# Nanobody contacts with a Polyphaga lipocalin-domain protein

A surface rich in carboxylates is difficult to cover, because each acid that loses water needs a polar partner in return. The site studied here posed that problem on a lipocalin/cytosolic fatty-acid binding domain-containing protein from Polyphaga, with acids among the threonines and aliphatic residues of its strands and more in its C-terminal tail. All structures and binding effects were computed rather than measured, and may be mistaken.

Target, possibly one domain of the protein: MALTYKSPISLGIFLVLVHTCAPSGFGKCPRHDYIQNFSLERFAGHWYEIERTFYLMELTVSCTTLDLIDNNKGQLEVTVTTLSRWSGNLRVSEGIASSSRKDPSLFLYRVNTILPQTLAKYLPGAGFYQVLDTDYDRFAILWSCSNFGVIYTDLVWIFARGKEIDAQLRAKIYEFLKTKGIDSERLVLPKNNNCTDEY

Starting nanobody: QVKLQESGGGLVQPGESLTLSCAVSVRLRDLYKVGWYRQAPGKQREMVASIRRSGNIKYLDSVKGRFTVSRDNTKNTVKLQMNSLKPEDTAIYYCNAKKVEFFQLEDYWGQGTQVTVSS

Structure prediction before any mutation:
């Protein structure tokens, strides 16, 4: 029996490991203002990753997208697709992002897996994510933060409805990040060569 | 395990319309993306239109404004409305579905239906 099992945690493990190895500042995770009247319905749909904070596994992946479905239960059904730069094969992960009742822009994300929920909550990629800002029609800024004693580490993503954003929008996003104490120099452009819409 | 059956092809005159239909053997919600490809003689198969599970729609540039893809989640059908048909639209049209399996997208194809626009 050929048991070439593809681990359901491979992408998630690497994200967590990179996050824990790269301190972002001293003290505890900052608190950021919530988006007033955040709409799951308007946020749903398809998003392309434009920029993200550096992490070790980003060298091996490209063309990352999110496909979001509002299930009308305060949750987004999430499909993450990414292209392996080495193999050319698409990797696909599914999960559920549950919106907080107090702040719908704050999500608890859980990766879909065959593991029991008692173990699945420790899978990499799981955890809290906050939408810091979005206009729903062009861009979104996603943020995740973890405390490690006297330091914290965070990850930032810029998503867009198209595969590119213009320089004016990019500058506005960087200025927004600055107002939140987030250094935009930490962001890298994924090497998204020849991403196809076939995925 | 996913079966796709196309219908609605035929011979038409330039400027006329056709509607292609694809019956899908599983719930459309269980598929990441559904859509239509076409292949003309001597050419590569190309994506014509698609709908992702989230409702995101994409079209081949040459058919934008003339073709409309839609789905009916109740009837598990995918349709392609083709208006203002041109001789260059002549091809075999294939229904396609992509399903998430084992952290990959698996493709499923129908048998194809011929669309011929007389020159």
């Amino acid at each position: 029996m050929a048991l070439t099992y593809k681990s359901p945690i491979s992408l998630g493990i690497f994200l967590v490991l990179v996050h824990t190895c790269a301190p972002s500042g001293f003290g505890k995770c900052p608190r950021h203002d919530y988006i007033q009247n955040f709409s799951l319905e308007r946020f749903a749909g398809h998003w392309y990753e434009i920029e993200r904070t550096f992490y070790l596994m980003e060298l091996t992946v490209s063309c990352t997208t999110l496909d979001l479905i509002d299930n009308n239960k305060g949750q987004l059904e999430v499909t993450v697709t990414t292209l392996s730069r080495w193999s050319g094969n698409l990797r696909v992960s599914e999960g559920i992002a549950s919106s907080s009742r107090k702040d719908p822009s704050l999500f608890l994300y859980r990766v879909n897996t065959i593991l029991p929920q008692t173990l699945a909550k420790y899978l990499p990629g799981a955890g809290f994510y906050q939408v810091l800002d979005t206009d729903y029609d062009r861009f979104a800024i996603l943020w995740s933060c973890s405390n490690f004693g006297v330091i914290y580490t965070d990850l930032v993503w810029i998503f867009a409805r198209g595969k590119e954003i213009d320089a004016q929008l990019r500058a506005k996003i960087y200025e927004f990040l600055k107002t939140k104490g987030i250094d935009s120099e930490r962001l890298v452009l994924p090497k998204n060569n020849n991403c196809t819409d076939e995925y | 395990q996913v079966k796709l059956q196309e219908s609605g092809g035929g011979l038409v005159q330039p400027g006329e319309s056709l509607t292609l239909s694809c019956a899908v053997s599983v719930r459309l919600r269980d598929l990441y993306k559904v859509g239509w490809y076409r292949q003309a003689p001597g050419k590569q198969r190309e994506m014509v239109a698609s709908i992702r599970r989230s409702g995101n729609i994409k079209y081949l540039d040459s058919v934008k404004g003339r073709f409309t893809v839609s789905r009916d989640n109740t009837k598990n059908t995918v349709k392609l409305q083709m208006n203002s048909l041109k001789p260059e639209d002549t091809a075999i049209y294939y229904c396609n579905a992509k399903k998430v399996e084992f952290f990959q997208l698996e493709d499923y194809w129908g048998q194809g239906t011929q669309v011929t626009v007389s020159s």

Numbering runs sequentially along each chain, not by an antibody scheme. Initially, the binder's CDR1 reached the target's Thr79, Thr81 and tail, CDR2 lay around His46 and Asp67, and CDR3 followed Leu90 to Glu94. Each design was made from the current lead, the best so far, and compared with it.

## 1. Phe103→Gly and Gln104→Gly

These CDR3 edits left predicted affinity essentially unchanged and were not retained. Binder residue 103 kept its main-chain hydrogen bond to the backbone of target Val92, which requires no side chain. Residue 104 only grazed the target in either form.

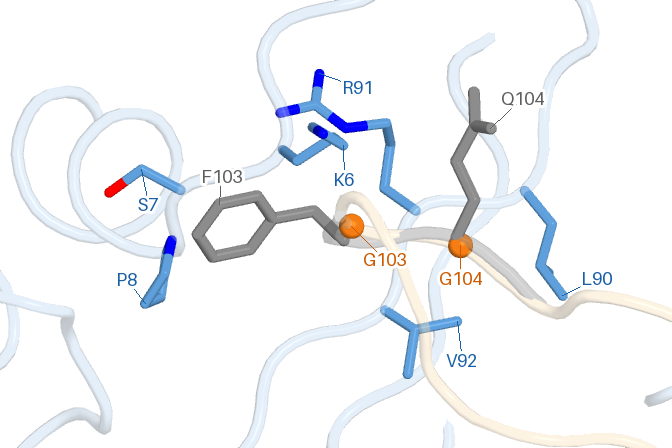
Phe103→Gly and Gln104→Gly near target Leu90, Arg91 and Val92, with old side chains gray, new ones orange and target residues blue. Dashes in these pictures mark polar contacts in a single prediction; the discussion ignores those that don't recur across predictions.

## 2. Ser54→His and Lys98→His

Together, these edits were predicted to diminish binding sharply. In CDR2, Ser54 had hydrogen-bonded to target Asp67 and rested against Gly45, while Lys98 in CDR3 had brushed Glu198. Histidine may have been too bulky for the serine's place, but the model gave no reliable complex to examine.

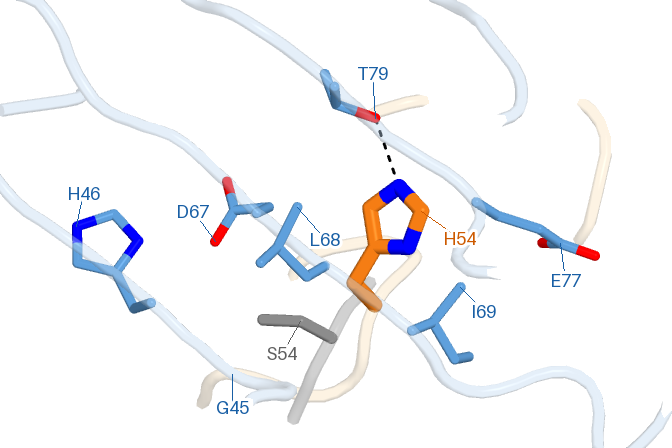
Ser54→His near target Gly45, His46 and Asp67.

## 3. Val100→Arg and Phe102→Gly

Predicted affinity was higher with this CDR3 pair, which became the current lead. Arg100 preserved the valine's packing against target Val92 and Glu94 and added a salt bridge to Glu94, plausibly because arginine combines a hydrocarbon stem with a charged tip. Phe102 had made no persistent contact, and glycine merely skimmed Val92. The binder's Tyr32 also gained a hydrogen bond to Thr81, so the gain may have had several sources.

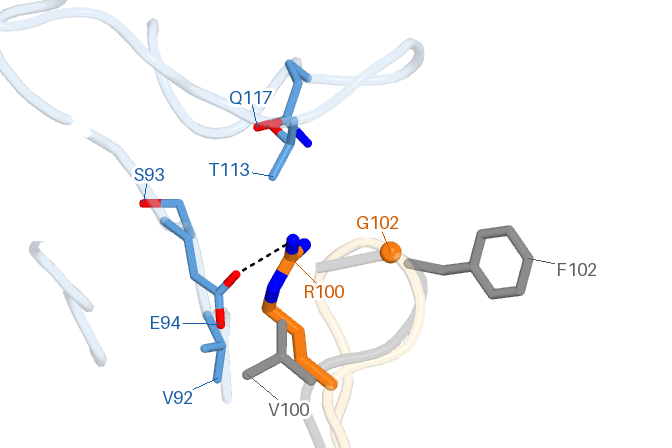
Val100→Arg and Phe102→Gly near target Val92, Ser93 and Glu94.

## 4. Lys33→Ser and Lys58→Thr

This pair was computed to be favorable and was carried forward in a new lead. Ser33 in CDR1 gave up the lysine's salt bridge to target Glu198, but the binder's Ser50 now hydrogen-bonded to that acid. In CDR2, Lys58 had bonded to the tail's backbone while lying near the target's positive Lys163. Thr58 packed against Glu198 and bonded to its backbone. Relief of repulsion and a better-seated tail may both have contributed.

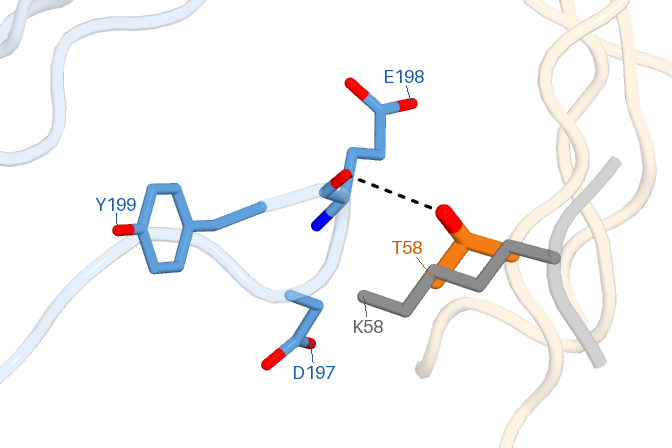
Lys58→Thr beside target Asp197, Glu198 and Tyr199.

## 5. Arg53→Trp and Gln104→Ile

These edits were expected to hurt binding severely. In the current lead, Arg53 of CDR2 lay against target Ile69 and formed a salt bridge with Glu77, a pairing tryptophan cannot make. Gln104 was peripheral, making the lost arginine the likelier cause, although no dependable pose emerged to support this.

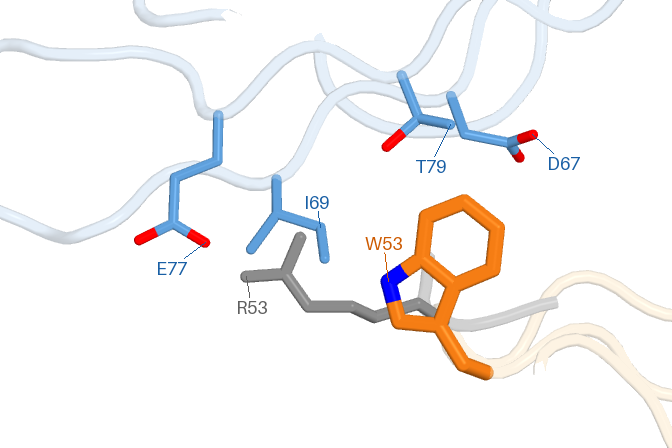
Arg53→Trp near target Ile69 and Glu77.

## 6. Ser33→Ile and Lys98→Gln

Predicted affinity fell far below that of the current lead. Ile33 pressed against target Glu198, which serine had scarcely reached, and Gln98 hydrogen-bonded to it where lysine had packed. The binder's Ser50 lost its hold on the same residue. Placing hydrocarbon beside a carboxylate while removing a nearby positive charge may have outweighed the new contacts.

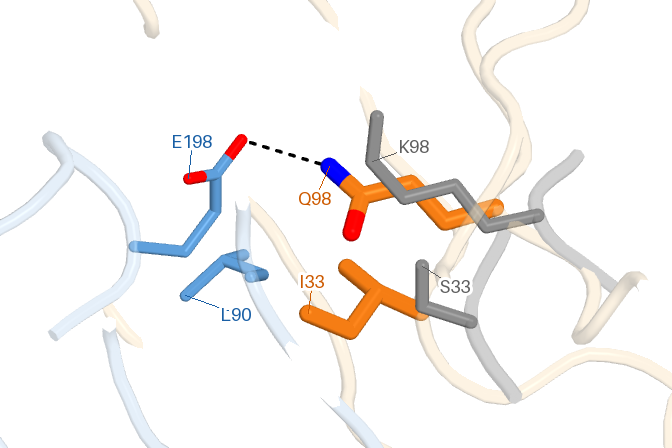
Ser33→Ile and Lys98→Gln near target Leu90 and Glu198.

## 7. Asn56→Ile and Arg100→Ile

The two isoleucines were computed to be strongly unfavorable. Ile56 in CDR2 still lay against target His46, and Ile100 against Val92 and Glu94, but the salt bridge vanished and contacts with the tail shifted. Nonpolar packing apparently could not replace the polar groups, though the cost could not be divided between the edits.

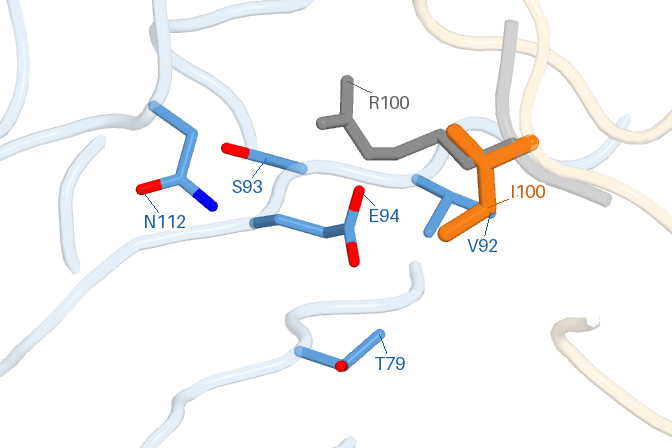
Arg100→Ile near target Val92 and Glu94.

## 8. Ser50→Ile and Arg52→Thr

This CDR2 design was predicted to diminish binding. Ile50, lacking a hydroxyl, exchanged the hydrogen bond to target Glu198 for packing against Asp197. Thr52 hydrogen-bonded to Asp67 but lost the arginine's salt bridge there and its bond to Thr65. Both acids thus seemed less well partnered.

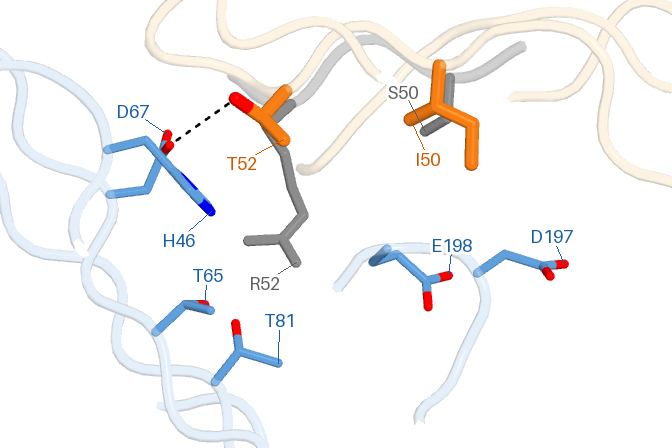
Ser50→Ile and Arg52→Thr near target Thr65, Asp67, Asp197 and Glu198.

## 9. Arg100→Val and Phe103→Gly

With these edits, predicted affinity was lower. Val100 kept the packing but lost the salt bridge to target Glu94, while Gly103 kept the backbone bond to Val92 but lost contact with Ser93. Since glycine at 103 had been tolerated in design 1, the missing arginine was the more probable cause, albeit in a different background.

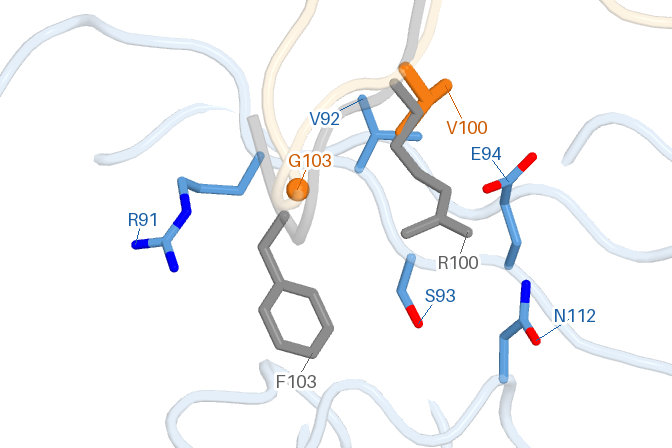
Arg100→Val and Phe103→Gly near target Val92, Ser93 and Glu94.

## 10. Arg100→His and Gly102→Ala

This combination was expected to hurt binding. His100 hydrogen-bonded to target Glu94 and the backbone of Val92, but a mostly neutral imidazole was probably a poor substitute for a charged partner. Ala102 made only glancing contact, with Ser7 rather than Val92, and may also have restricted the loop.

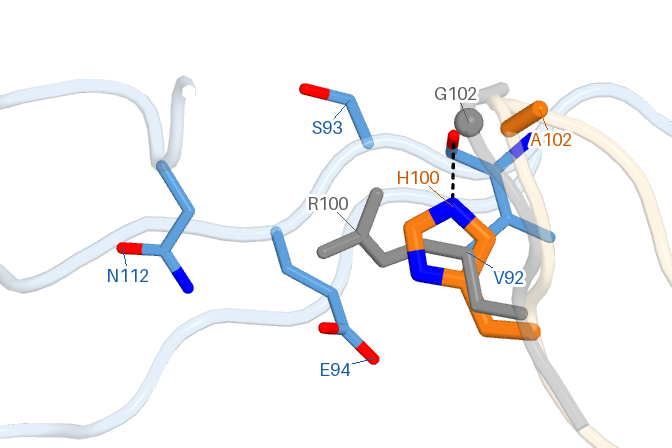
Arg100→His and Gly102→Ala near target Val92 and Glu94.

## 11. Tyr32→Arg and Ser50→Pro

The model found these edits highly unfavorable. Arg32 in CDR1 kept a hydrogen bond to target Thr81 and gained a salt bridge to Glu198, but lost the ring's packing across Thr79, Thr81 and Val92. Pro50 could not donate the serine's hydrogen bond to Glu198, and the binder's Arg52 lost its salt bridge to Asp67. The added charge apparently did not repay these losses.

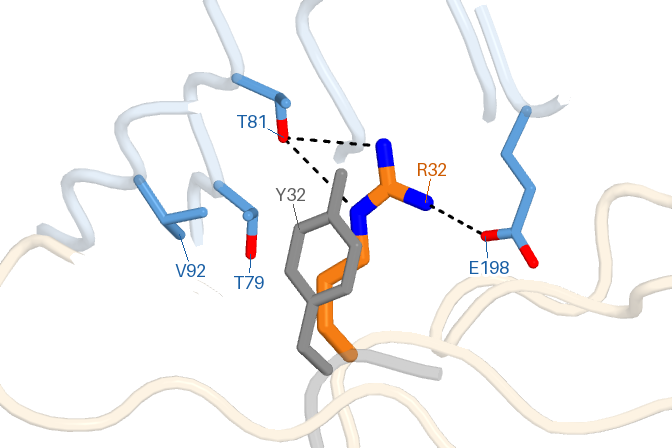
Tyr32→Arg near target Thr79, Thr81, Val92 and Glu198.

## 12. Tyr32→Asn and Lys98→Arg

Predicted affinity dropped steeply with this pair. Asparagine was probably too small to cover target Thr79, Thr81 and Val92 as tyrosine had, while Arg98 conserved the charge of a lysine that had lain against Glu198. The variant's placement was too uncertain to establish new contacts.

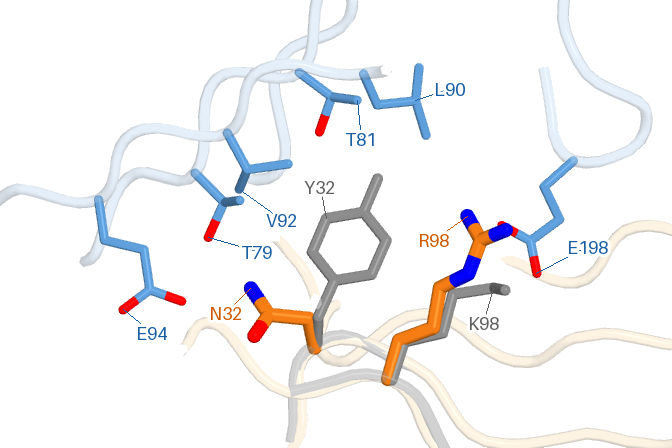
Tyr32→Asn and Lys98→Arg, laid onto the earlier design's pose, near target Thr79, Thr81, Val92 and Glu198.

## 13. Arg100→Lys and Leu105→Tyr

These CDR3 edits were predicted to diminish binding greatly. Lys100 packed against target Val92 and Glu94 without forming the salt bridge, suggesting that arginine's reach and shape mattered alongside its charge. Tyr105 contacted Leu90 instead of Val92, and the binder's Arg52 again lost its salt bridge to Asp67.

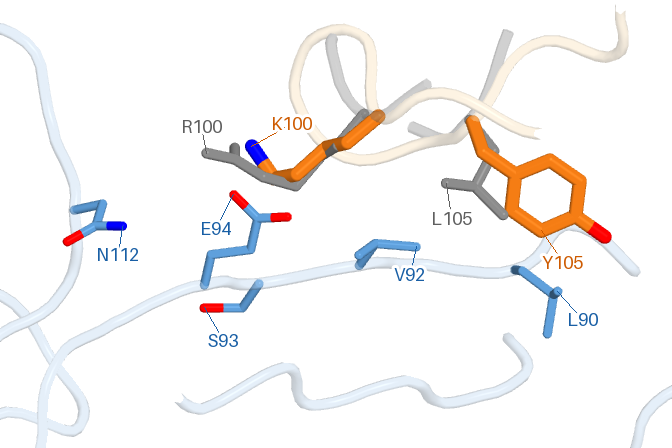
Arg100→Lys and Leu105→Tyr near target Leu90, Val92 and Glu94.

## 14. Tyr32→Asn and Leu105→Trp

A large loss of affinity was predicted for this design. Both original side chains had rested on target Val92, so shrinking one and enlarging the other may have spoiled their joint fit. As in design 12, which also carried Asn32, no trustworthy pose was obtained.

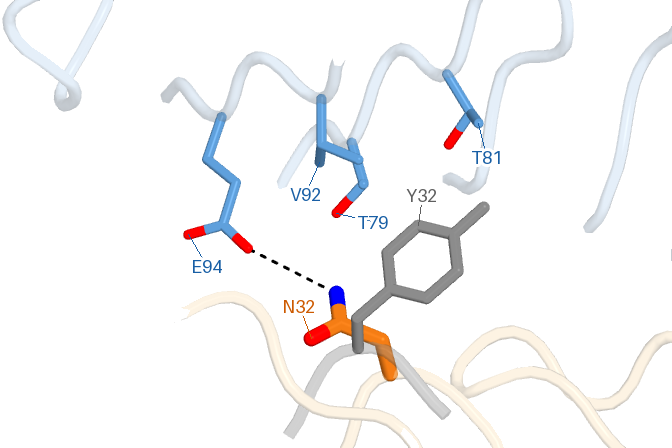
Tyr32→Asn near target Thr79, Thr81 and Val92.

## 15. Ser50→Arg and Leu105→Tyr

These edits were expected to hurt binding badly. Arg50 replaced the serine's hydrogen bond to target Glu198 with a salt bridge and bonded to the backbone of Asp197. Tyr105 kept contact with Val92 and hydrogen-bonded to Thr81, while the binder's Tyr32 lost both partners. The new ring appeared to displace the existing one, which may have cost more than the added contacts returned.

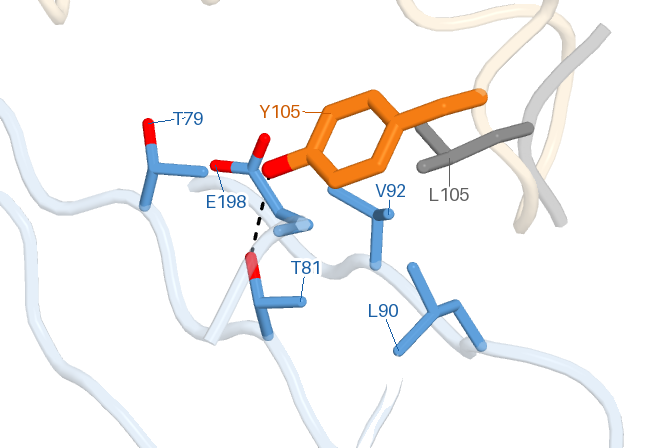
Leu105→Tyr near target Thr81, Val92 and Glu198.

## What the predictions favored

The best overall was design 4, carrying Lys33→Ser, Lys58→Thr, Val100→Arg and Phe102→Gly. Its interface was modelled with confidence, and its predicted affinity was far higher than that of the starting nanobody.

Final nanobody: QVKLQESGGGLVQPGESLTLSCAVSVRLRDLYSVGWYRQAPGKQREMVASIRRSGNITYLDSVKGRFTVSRDNTKNTVKLQMNSLKPEDTAIYYCNAKKREGFQLEDYWGQGTQVTVSS

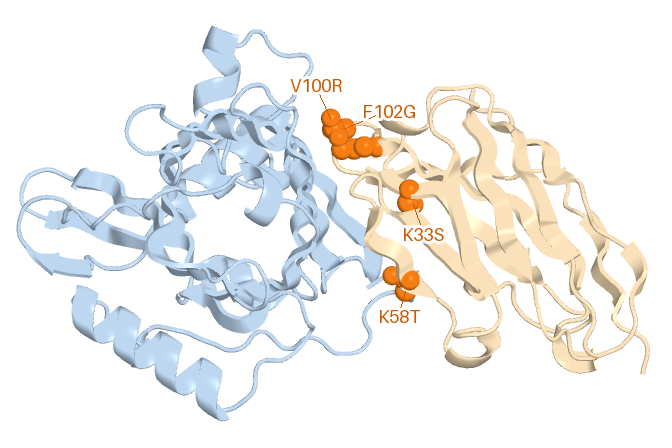
The final complex, with the target pale blue, the binder pale orange and side chains that differ from the start as orange spheres.

Because edits came in pairs, preferences at single positions remained inferences. On the strands, the predictions favored binder arginines at 52, 53 and 100, facing target Asp67, Glu77 and Glu94 respectively, with a small hydrogen-bonding Ser54 beside Asp67. The uncharged patch suited Tyr32 across Thr79, Thr81 and Val92, accompanied by an aliphatic Leu105. Position 103 appeared to contribute chiefly through its backbone.

Around the acidic tail, the models preferred small hydroxyl side chains at binder positions 33, 50 and 58, with Lys98 retained. They argued against replacing the arginines or Tyr32, putting aromatic bulk at 105, crowding Glu198 with large or nonpolar groups, and placing positive charge near target Lys163.